# Designing a minibinder against a Leviviricetes coat protein

The binder covered a face of the Leviviricetes coat protein made of strands and adjoining loops. This surface was largely polar, with serines, threonines and charged side chains interspersed among hydrophobic ones.

Target sequence: MLTDPQSITINGSAISLPRVSVGDLTATYQSADGSTAIRISHTASGRERSLVRLDQNKIGADPFLSTVSKTYLESIYLVIDRPLNGAGFTDTETSQAIAGFLAYCSVAGFADKVIGFQS

Starting binder, 91 residues: SKQLEAVFELLKKLLKNYPEELEAVEKVYKAYKENDKAFAKLLVQAQVKFREDFPGDDPEEYMNNPLKQRIMQEAMHFFNLIRLEFARMNQ

In silico complex, binder last:
């Protein structure tokens, strides 16, 4: 099992994420106010699949009715989809690919281009 | 508040075919109305249940399901409002 609590740092601020749910091959870690959550889950049916999902939400004003609030959601997913039983790619090869992919996504300016619909 | 009641009524309509999720929302609302010590536990349980049920583990299915997206939006808004209202009542 991963450690409890987990922590994620966004824009220099560390967010503590206590474990709030555990199931077979799954766990959810959620901030005290419920605004940030990480879900980690795995299946091994035909393929080995792992998912790491970051959920965030925030309250803001309705752009047309300033006295009305709304909650805005976003989610960011990492999905790792592999053959069963280490076929083809070793665990080391896969972990290197994950590290390379995340480093690629972290290059300065890349996220802004993607959010701006550049391909 | 009026916003909380409006979101609660909307959620009841949206969750017509989701009885377990509706029950979770109703328990949170009842605990809020009764100033019940179980409120925080029930709120966390409901938040977890909705995160498991309505994006779930299939991002492509969720991205193509506007009803599930609407349910999540309104549910998280309900959870935010009711948490803040409960906290205000217990300052």
């Amino acid at each position: 099992m991963l450690t409890d609590p987990q922590s994620i740092t966004i824009n220099g601020s560390a967010i503590s994420l206590p474990r709030v749910s555990v199931g077979d091959l799954t766990a959810t870690y959620q901030s005290a106010d419920g605004s940030t959550a990480i879900r980690i889950s795995h299946t091994a049916s035909g393929r080995e699949r792992s998912l790491v999902r970051l959920d965030q939400n925030k309250i803001g004003a309705d752009p047309f009715l300033s006295t009305v609030s709304k909650t805005y959601l976003e989610s960011i997913y990492l999905v790792i989809d592999r053959p069963l039983n280490g076929a083809g790619f070793t665990d080391t090869e896969t972990s290197q690919a994950i590290a390379g992919f995340l480093a690629y996504c972290s290059v300065a300016g890349f996220a802004d281009k993607v959010i701006g619909f550049q391909s | 508040s009026k916003q909380l009641e409006a979101v609660f009524e909307l959620l009841k309509k949206l969750l017509k075919n989701y009885p377990e999720e509706l029950e979770a929302v109703e328990k949170v609302y009842k605990a809020y109305k009764e100033n019940d010590k179980a409120f925080a536990k029930l709120l966390v349980q409901a938040q977890v249940k909705f995160r498991e049920d309505f994006p779930g583990d299939d991002p492509e299915e969720y991205m193509n399901n506007p009803l599930k997206q609407r349910i999540m939006q309104e549910a998280m808004h309900f959870f935010n409002l009711i948490r803040l209202e409960f906290a205000r009542m217990n300052q």

Every structure and binding outcome described here was computed, and none was measured. Mutations were always in the binder, and each design was built on and compared with the best so far, called the reference.

## 1. Position 76

With M to R at position 76, the binder was predicted to rank far below the starting design. In helix 5, M76 had rested against the target's L73, whereas the arginine variant could not be placed reliably on the target. A charged group was probably a poor partner for that leucine.

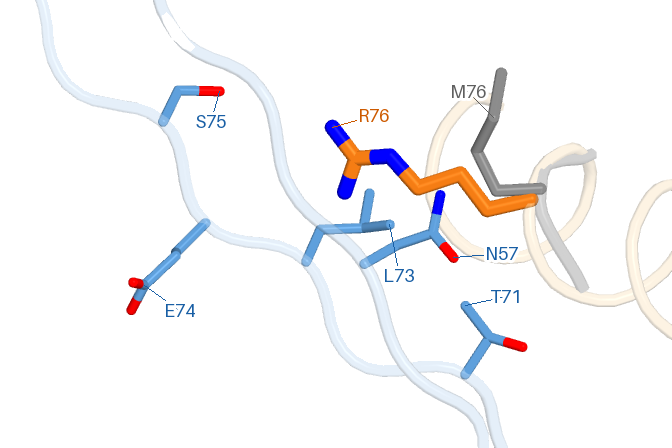
M to R at position 76, overlaid on the earlier design's pose near target N57, T71 and L73, with the old side chain gray, the new one orange and target residues blue. Dashes in these pictures mark polar contacts in a single prediction; the text counts only contacts that most of the models share.

## 2. Position 55

Given P to K at position 55, the variant was expected to surpass the reference in binding. This helix 3 proline had simply leaned against the target's R53. Lysine kept that contact and added hydrogen bonds to target S75 and Y77. Its long, polar-tipped side chain plausibly outweighed contacts lost at binder Q47 and R51. This design became the reference.

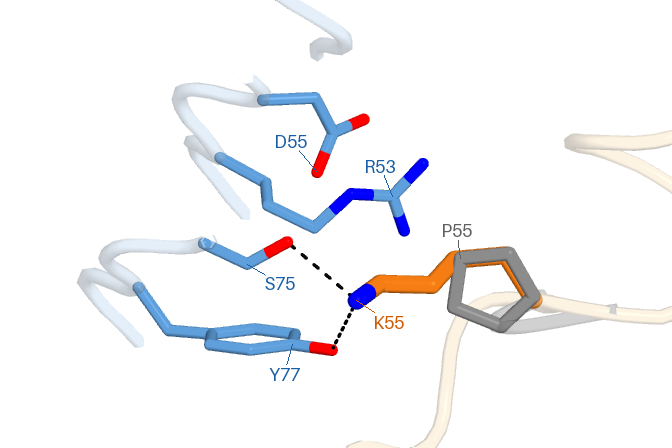
P to K at position 55, with target R53, D55, S75 and Y77.

## 3. Position 44

The predicted effect of V to I at position 44 was roughly neutral. Both side chains lay against the target's V20 from helix 3, so the extra carbon apparently offered little. The reference kept valine.

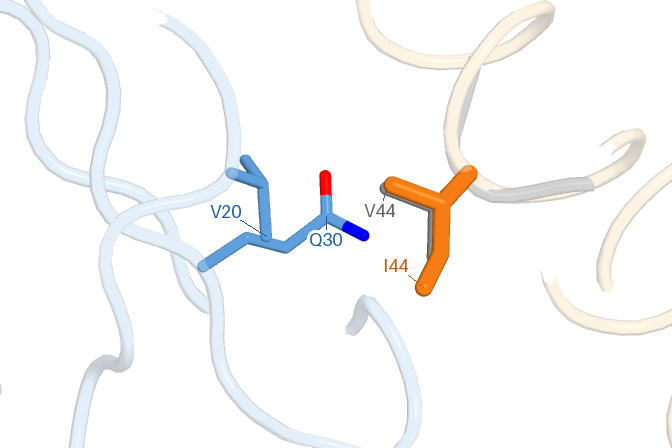
V to I at position 44, with target V20 and Q30.

## 4. Position 62

In this model, Y to R at position 62 left the binder far worse at binding. The helix 4 tyrosine had no persistent target contact, and arginine only grazed target L73 and Y77. The contacts did not explain the drop, though the ring may have supported the binder's own fold. The mutation was discarded.

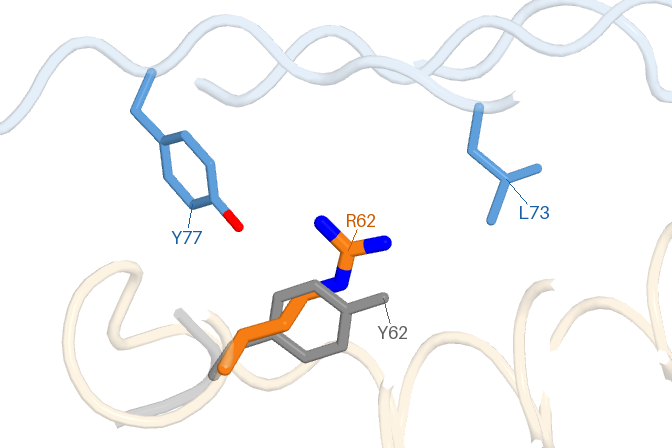
Y to R at position 62, with target L73 and Y77.

## 5. Position 49

Changing K to A at position 49 was predicted to improve binding. Neither residue consistently touched the target, but their helix 3 neighbors adjusted. Binder Q47 settled against target Q30, and binder E52 gained a hydrogen bond to target T28. Binder R51 recovered its backbone hydrogen bond to target R53 while losing its salt bridge to target D55. The benefit was presumably indirect, perhaps reflecting alanine's preference for helices. This design became the reference.

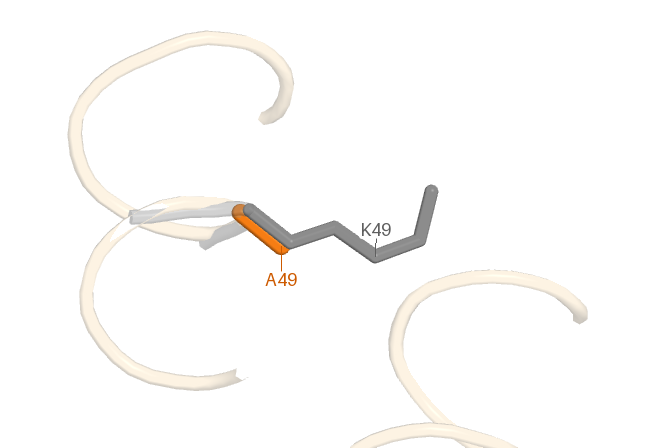
K to A at position 49, with no target residue close enough to be drawn.

## 6. Positions 55, 76 and 80

With K to Y at position 55, M to F at position 76 and N to A at position 80, the binder likely ranked far below the reference. Binder K55 had formed a salt bridge with target D55 and a hydrogen bond with S75, whereas tyrosine merely lay against them. Phenylalanine preserved the contact with target L73. In helix 5, alanine touched target I59 but could not replace asparagine's hydrogen bonds to target N57 and T71. The polar losses were plausible causes, but no mutation could be singled out, and none was kept.

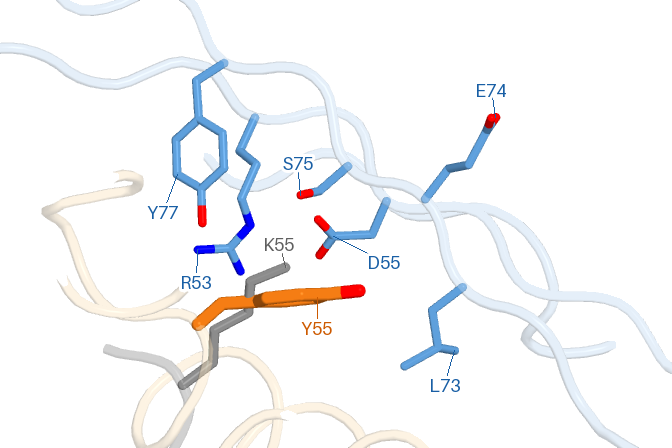
K to Y at position 55, with target residues including R53, D55 and S75.

## 7. Position 51

Given R to W at position 51, the variant was expected to fall far short of the reference in binding. From helix 3, arginine had lain against target A37 and hydrogen-bonded to Q30 and the G34 backbone. Tryptophan instead met target D55 and L73, and the salt bridge from binder E52 to target R39 also disappeared. A rigid ring apparently could not replace arginine's reach and hydrogen-bond donors, so R51 stayed.

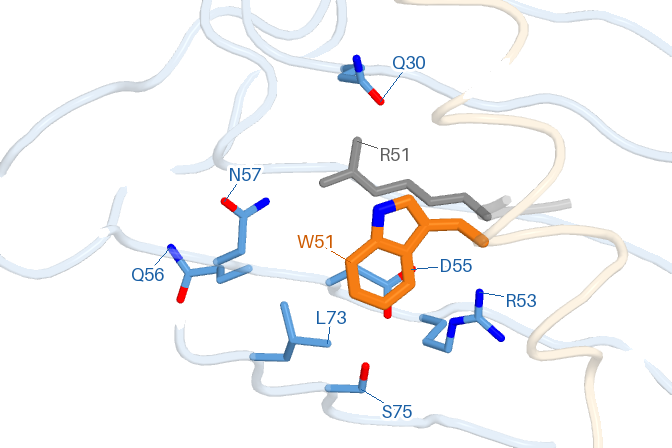
R to W at position 51, with target residues including Q30, D55 and L73.

## 8. Position 80

The computed effect of N to Y at position 80 was a large reduction in binding. Tyrosine touched target I59 but gave up the hydrogen bonds to target N57 and T71. Binder Q3 and H77 also lost bonds to the target backbone. The site seemed to suit a compact amide, able to both donate and accept hydrogen bonds. N80 was retained.

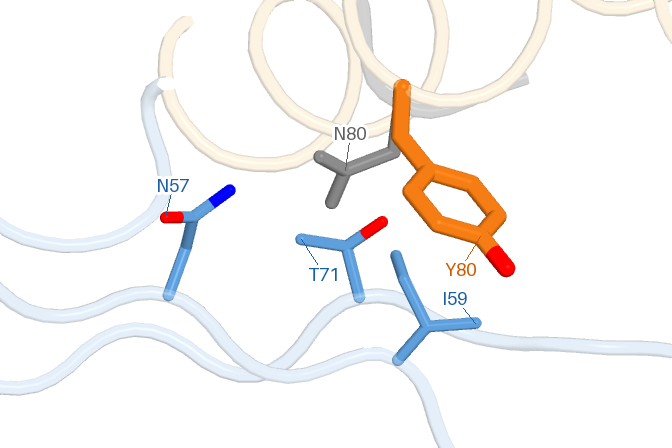
N to Y at position 80, with target N57, I59 and T71.

## 9. Positions 3, 47 and 50

In this model, Q to E at position 3, Q to N at position 47 and F to M at position 50 together left the binder worse at binding. In helix 1, glutamate still hydrogen-bonded to target S69, but the backbone bond moved from T67 to S69. The shorter N47 touched target Q30 without hydrogen-bonding to it. Position 50 had no lasting target contact either way, though it may have mattered internally. The causes could not be separated, and the reference stood.

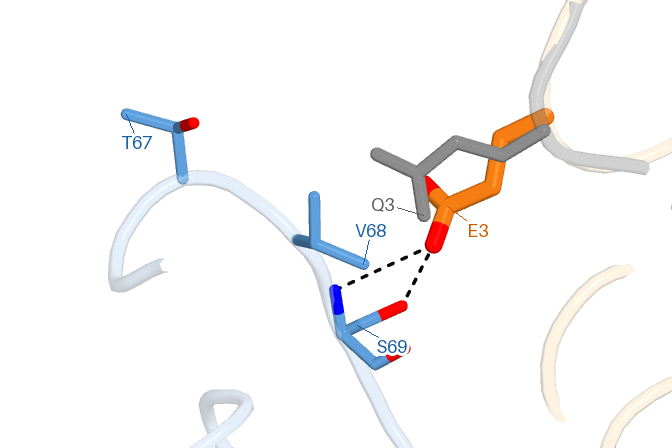
Q to E at position 3, with target T67, V68 and S69.

## 10. Positions 44, 76 and 82

Combining V to Q at position 44, M to F at position 76 and I to V at position 82 was predicted to improve binding. Glutamine still lay against target V20, and phenylalanine against target L73. Position 82, in helix 5, remained without a stable target contact. Elsewhere, binder R51 regained its salt bridge to target D55, and binder D57 settled against target R39. An aromatic face could suit a leucine, but credit belonged to the combination, which became the reference.

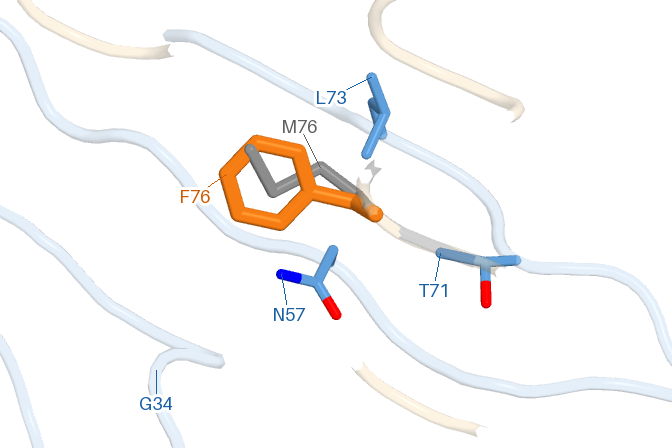
M to F at position 76, with target G34, N57, T71 and L73.

## 11. Position 47

With Q to H at position 47, the binder likely ranked alongside the reference. Histidine exchanged the hydrogen bond to target Q30 for contact with target G34, while binder V48 gained contact with target S21. The Q30 bond therefore seemed replaceable. The reference kept glutamine.

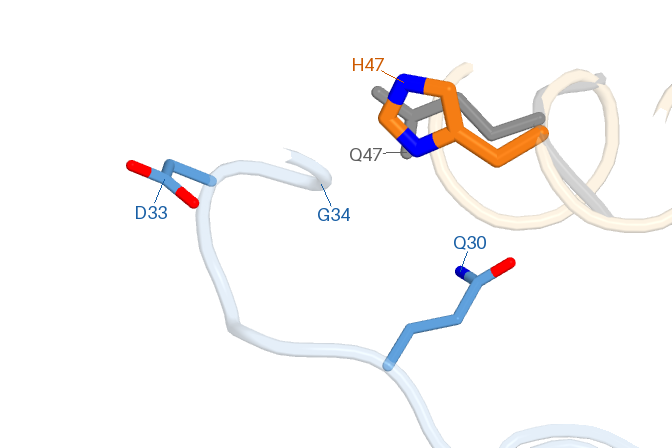
Q to H at position 47, with target Q30, D33 and G34.

## 12. Positions 56, 73 and 77

Given G to E at position 56, Q to Y at position 73 and H to Y at position 77, the variant was expected to bind far less well than the reference. In the loop after helix 3, position 56 switched its backbone hydrogen bond from target R53 to Y77. In helix 5, binder Y73 made fuller contact with target L73, but binder Y77 lost histidine's hydrogen bonds to target T71. Binder E52 also lost its salt bridge to target R39. Added hydrophobic contact apparently did not compensate, and all three mutations were dropped.

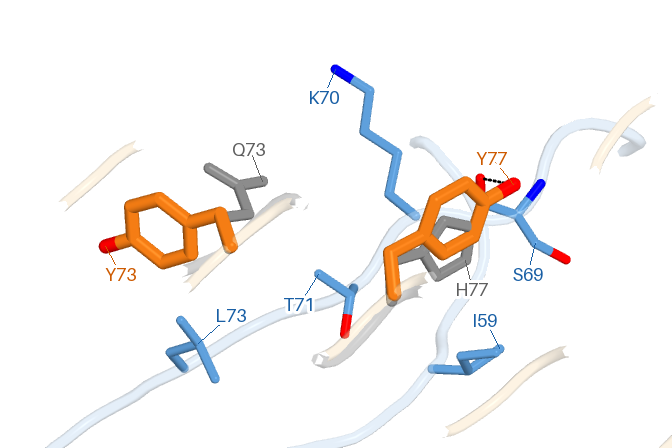
H to Y at position 77 and Q to Y at position 73, with target I59, S69, K70, T71 and L73.

## 13. Positions 25, 55 and 88

The predicted effect of V to I at position 25, K to P at position 55 and R to K at position 88 was a large reduction in binding. Positions 25, in helix 2, and 88, in helix 5, had no regular target contact before or after. Proline still touched target R53 but lost the salt bridge to target D55 and the hydrogen bond to S75. Design 2 made this reversal the likeliest cause, although the others may have contributed. The reference was unchanged.

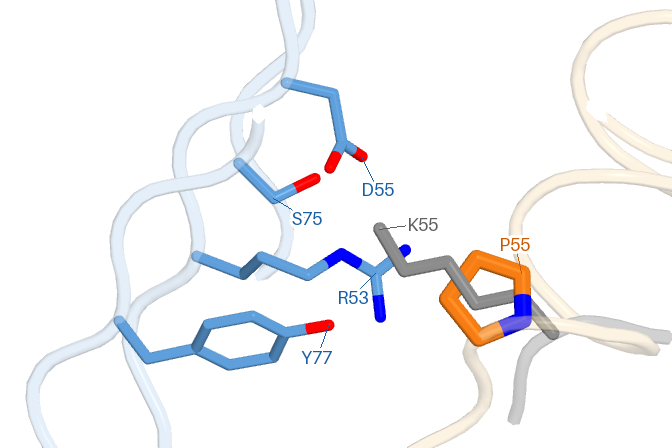
K to P at position 55, with target R53, D55, S75 and Y77.

## 14. Position 77

In this model, H to Y at position 77 alone left the binder far worse at binding. Tyrosine still lay along target S69, K70 and T71, but lost the hydrogen bonds to T71's side chain and backbone. Binder Q3 also lost a bond to target S69. Histidine's ring nitrogens probably matched a geometry that tyrosine's distant hydroxyl could not, which may also explain much of design 12. H77 stayed.

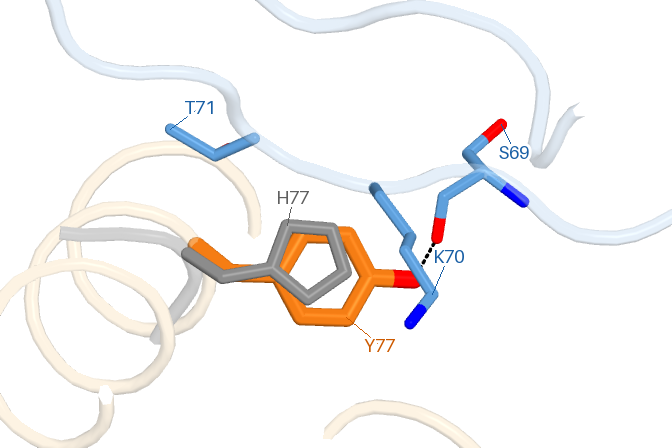
H to Y at position 77, with target S69, K70 and T71.

## 15. Positions 3, 48 and 80

Making Q to N at position 3, V to T at position 48 and N to Y at position 80 was predicted to compromise binding severely. The shorter N3 no longer held target S69. In helix 3, threonine kept valine's contact with target V20, touched T28 and hydrogen-bonded to Q30. Binder Y80 again lost the bonds to target N57 and T71, and its cost in design 8 suggested it could have masked any benefit from T48. None was carried forward.

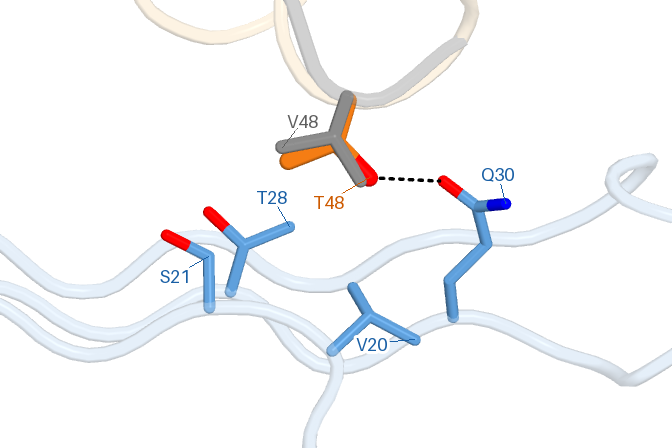
V to T at position 48, with target V20, S21, T28 and Q30.

## 16. Positions 3, 52 and 84

With Q to N at position 3, E to L at position 52 and L to I at position 84, the binder likely ranked below the reference. N3 again lost hold of target S69. In helix 3, leucine still touched target R39 but could form neither glutamate's salt bridge to it nor the hydrogen bonds to target S21 and T28. Position 84, in helix 5, only brushed target I59 either way. Either polar loss could have explained the decline, and the reference stood.

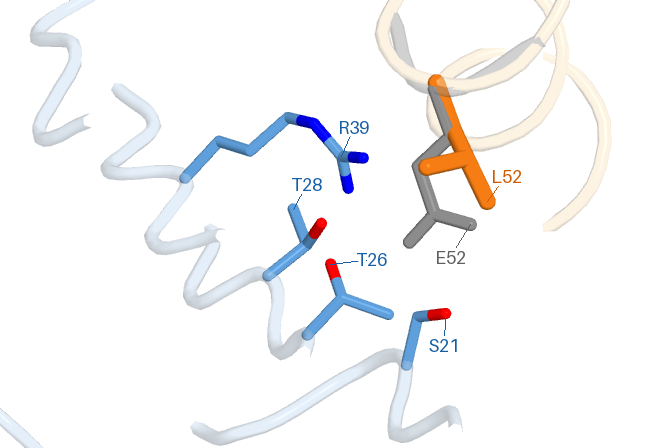
E to L at position 52, with target S21, T26, T28 and R39.

## What the predictions favored

Design 10 was the best overall, with a confidently modelled interface and predicted binding far better than at the start. It carried Q44, A49, K55, F76 and V82.

Final binder: SKQLEAVFELLKKLLKNYPEELEAVEKVYKAYKENDKAFAKLLQQAQVAFREDFKGDDPEEYMNNPLKQRIMQEAFHFFNLVRLEFARMNQ

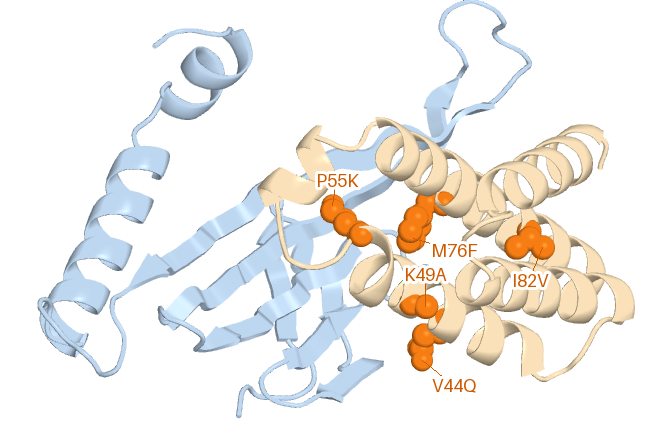
The final complex, with the target pale blue, the binder pale orange and side chains differing from the start as orange spheres.

The predictions favored well-placed polar groups. In helix 3, that meant arginine at 51, reaching target Q30, G34 and D55, and lysine at 55, reaching target D55 and S75. Acidic binder residues E52 and D57 complemented target R39, although neither was tested alone. In helix 5, the preference was for histidine at 77 and asparagine at 80, both hydrogen-bonding to target T71, with a hydrophobic residue at 76 against target L73. Glutamine at 3 reached target S69 where asparagine did not. Positions 44 and 47 tolerated some variation.

The predictions argued against arginine at 62 or 76, proline at 55, and replacing R51, H77 or N80 with larger aromatics that touched the target but sacrificed hydrogen bonds.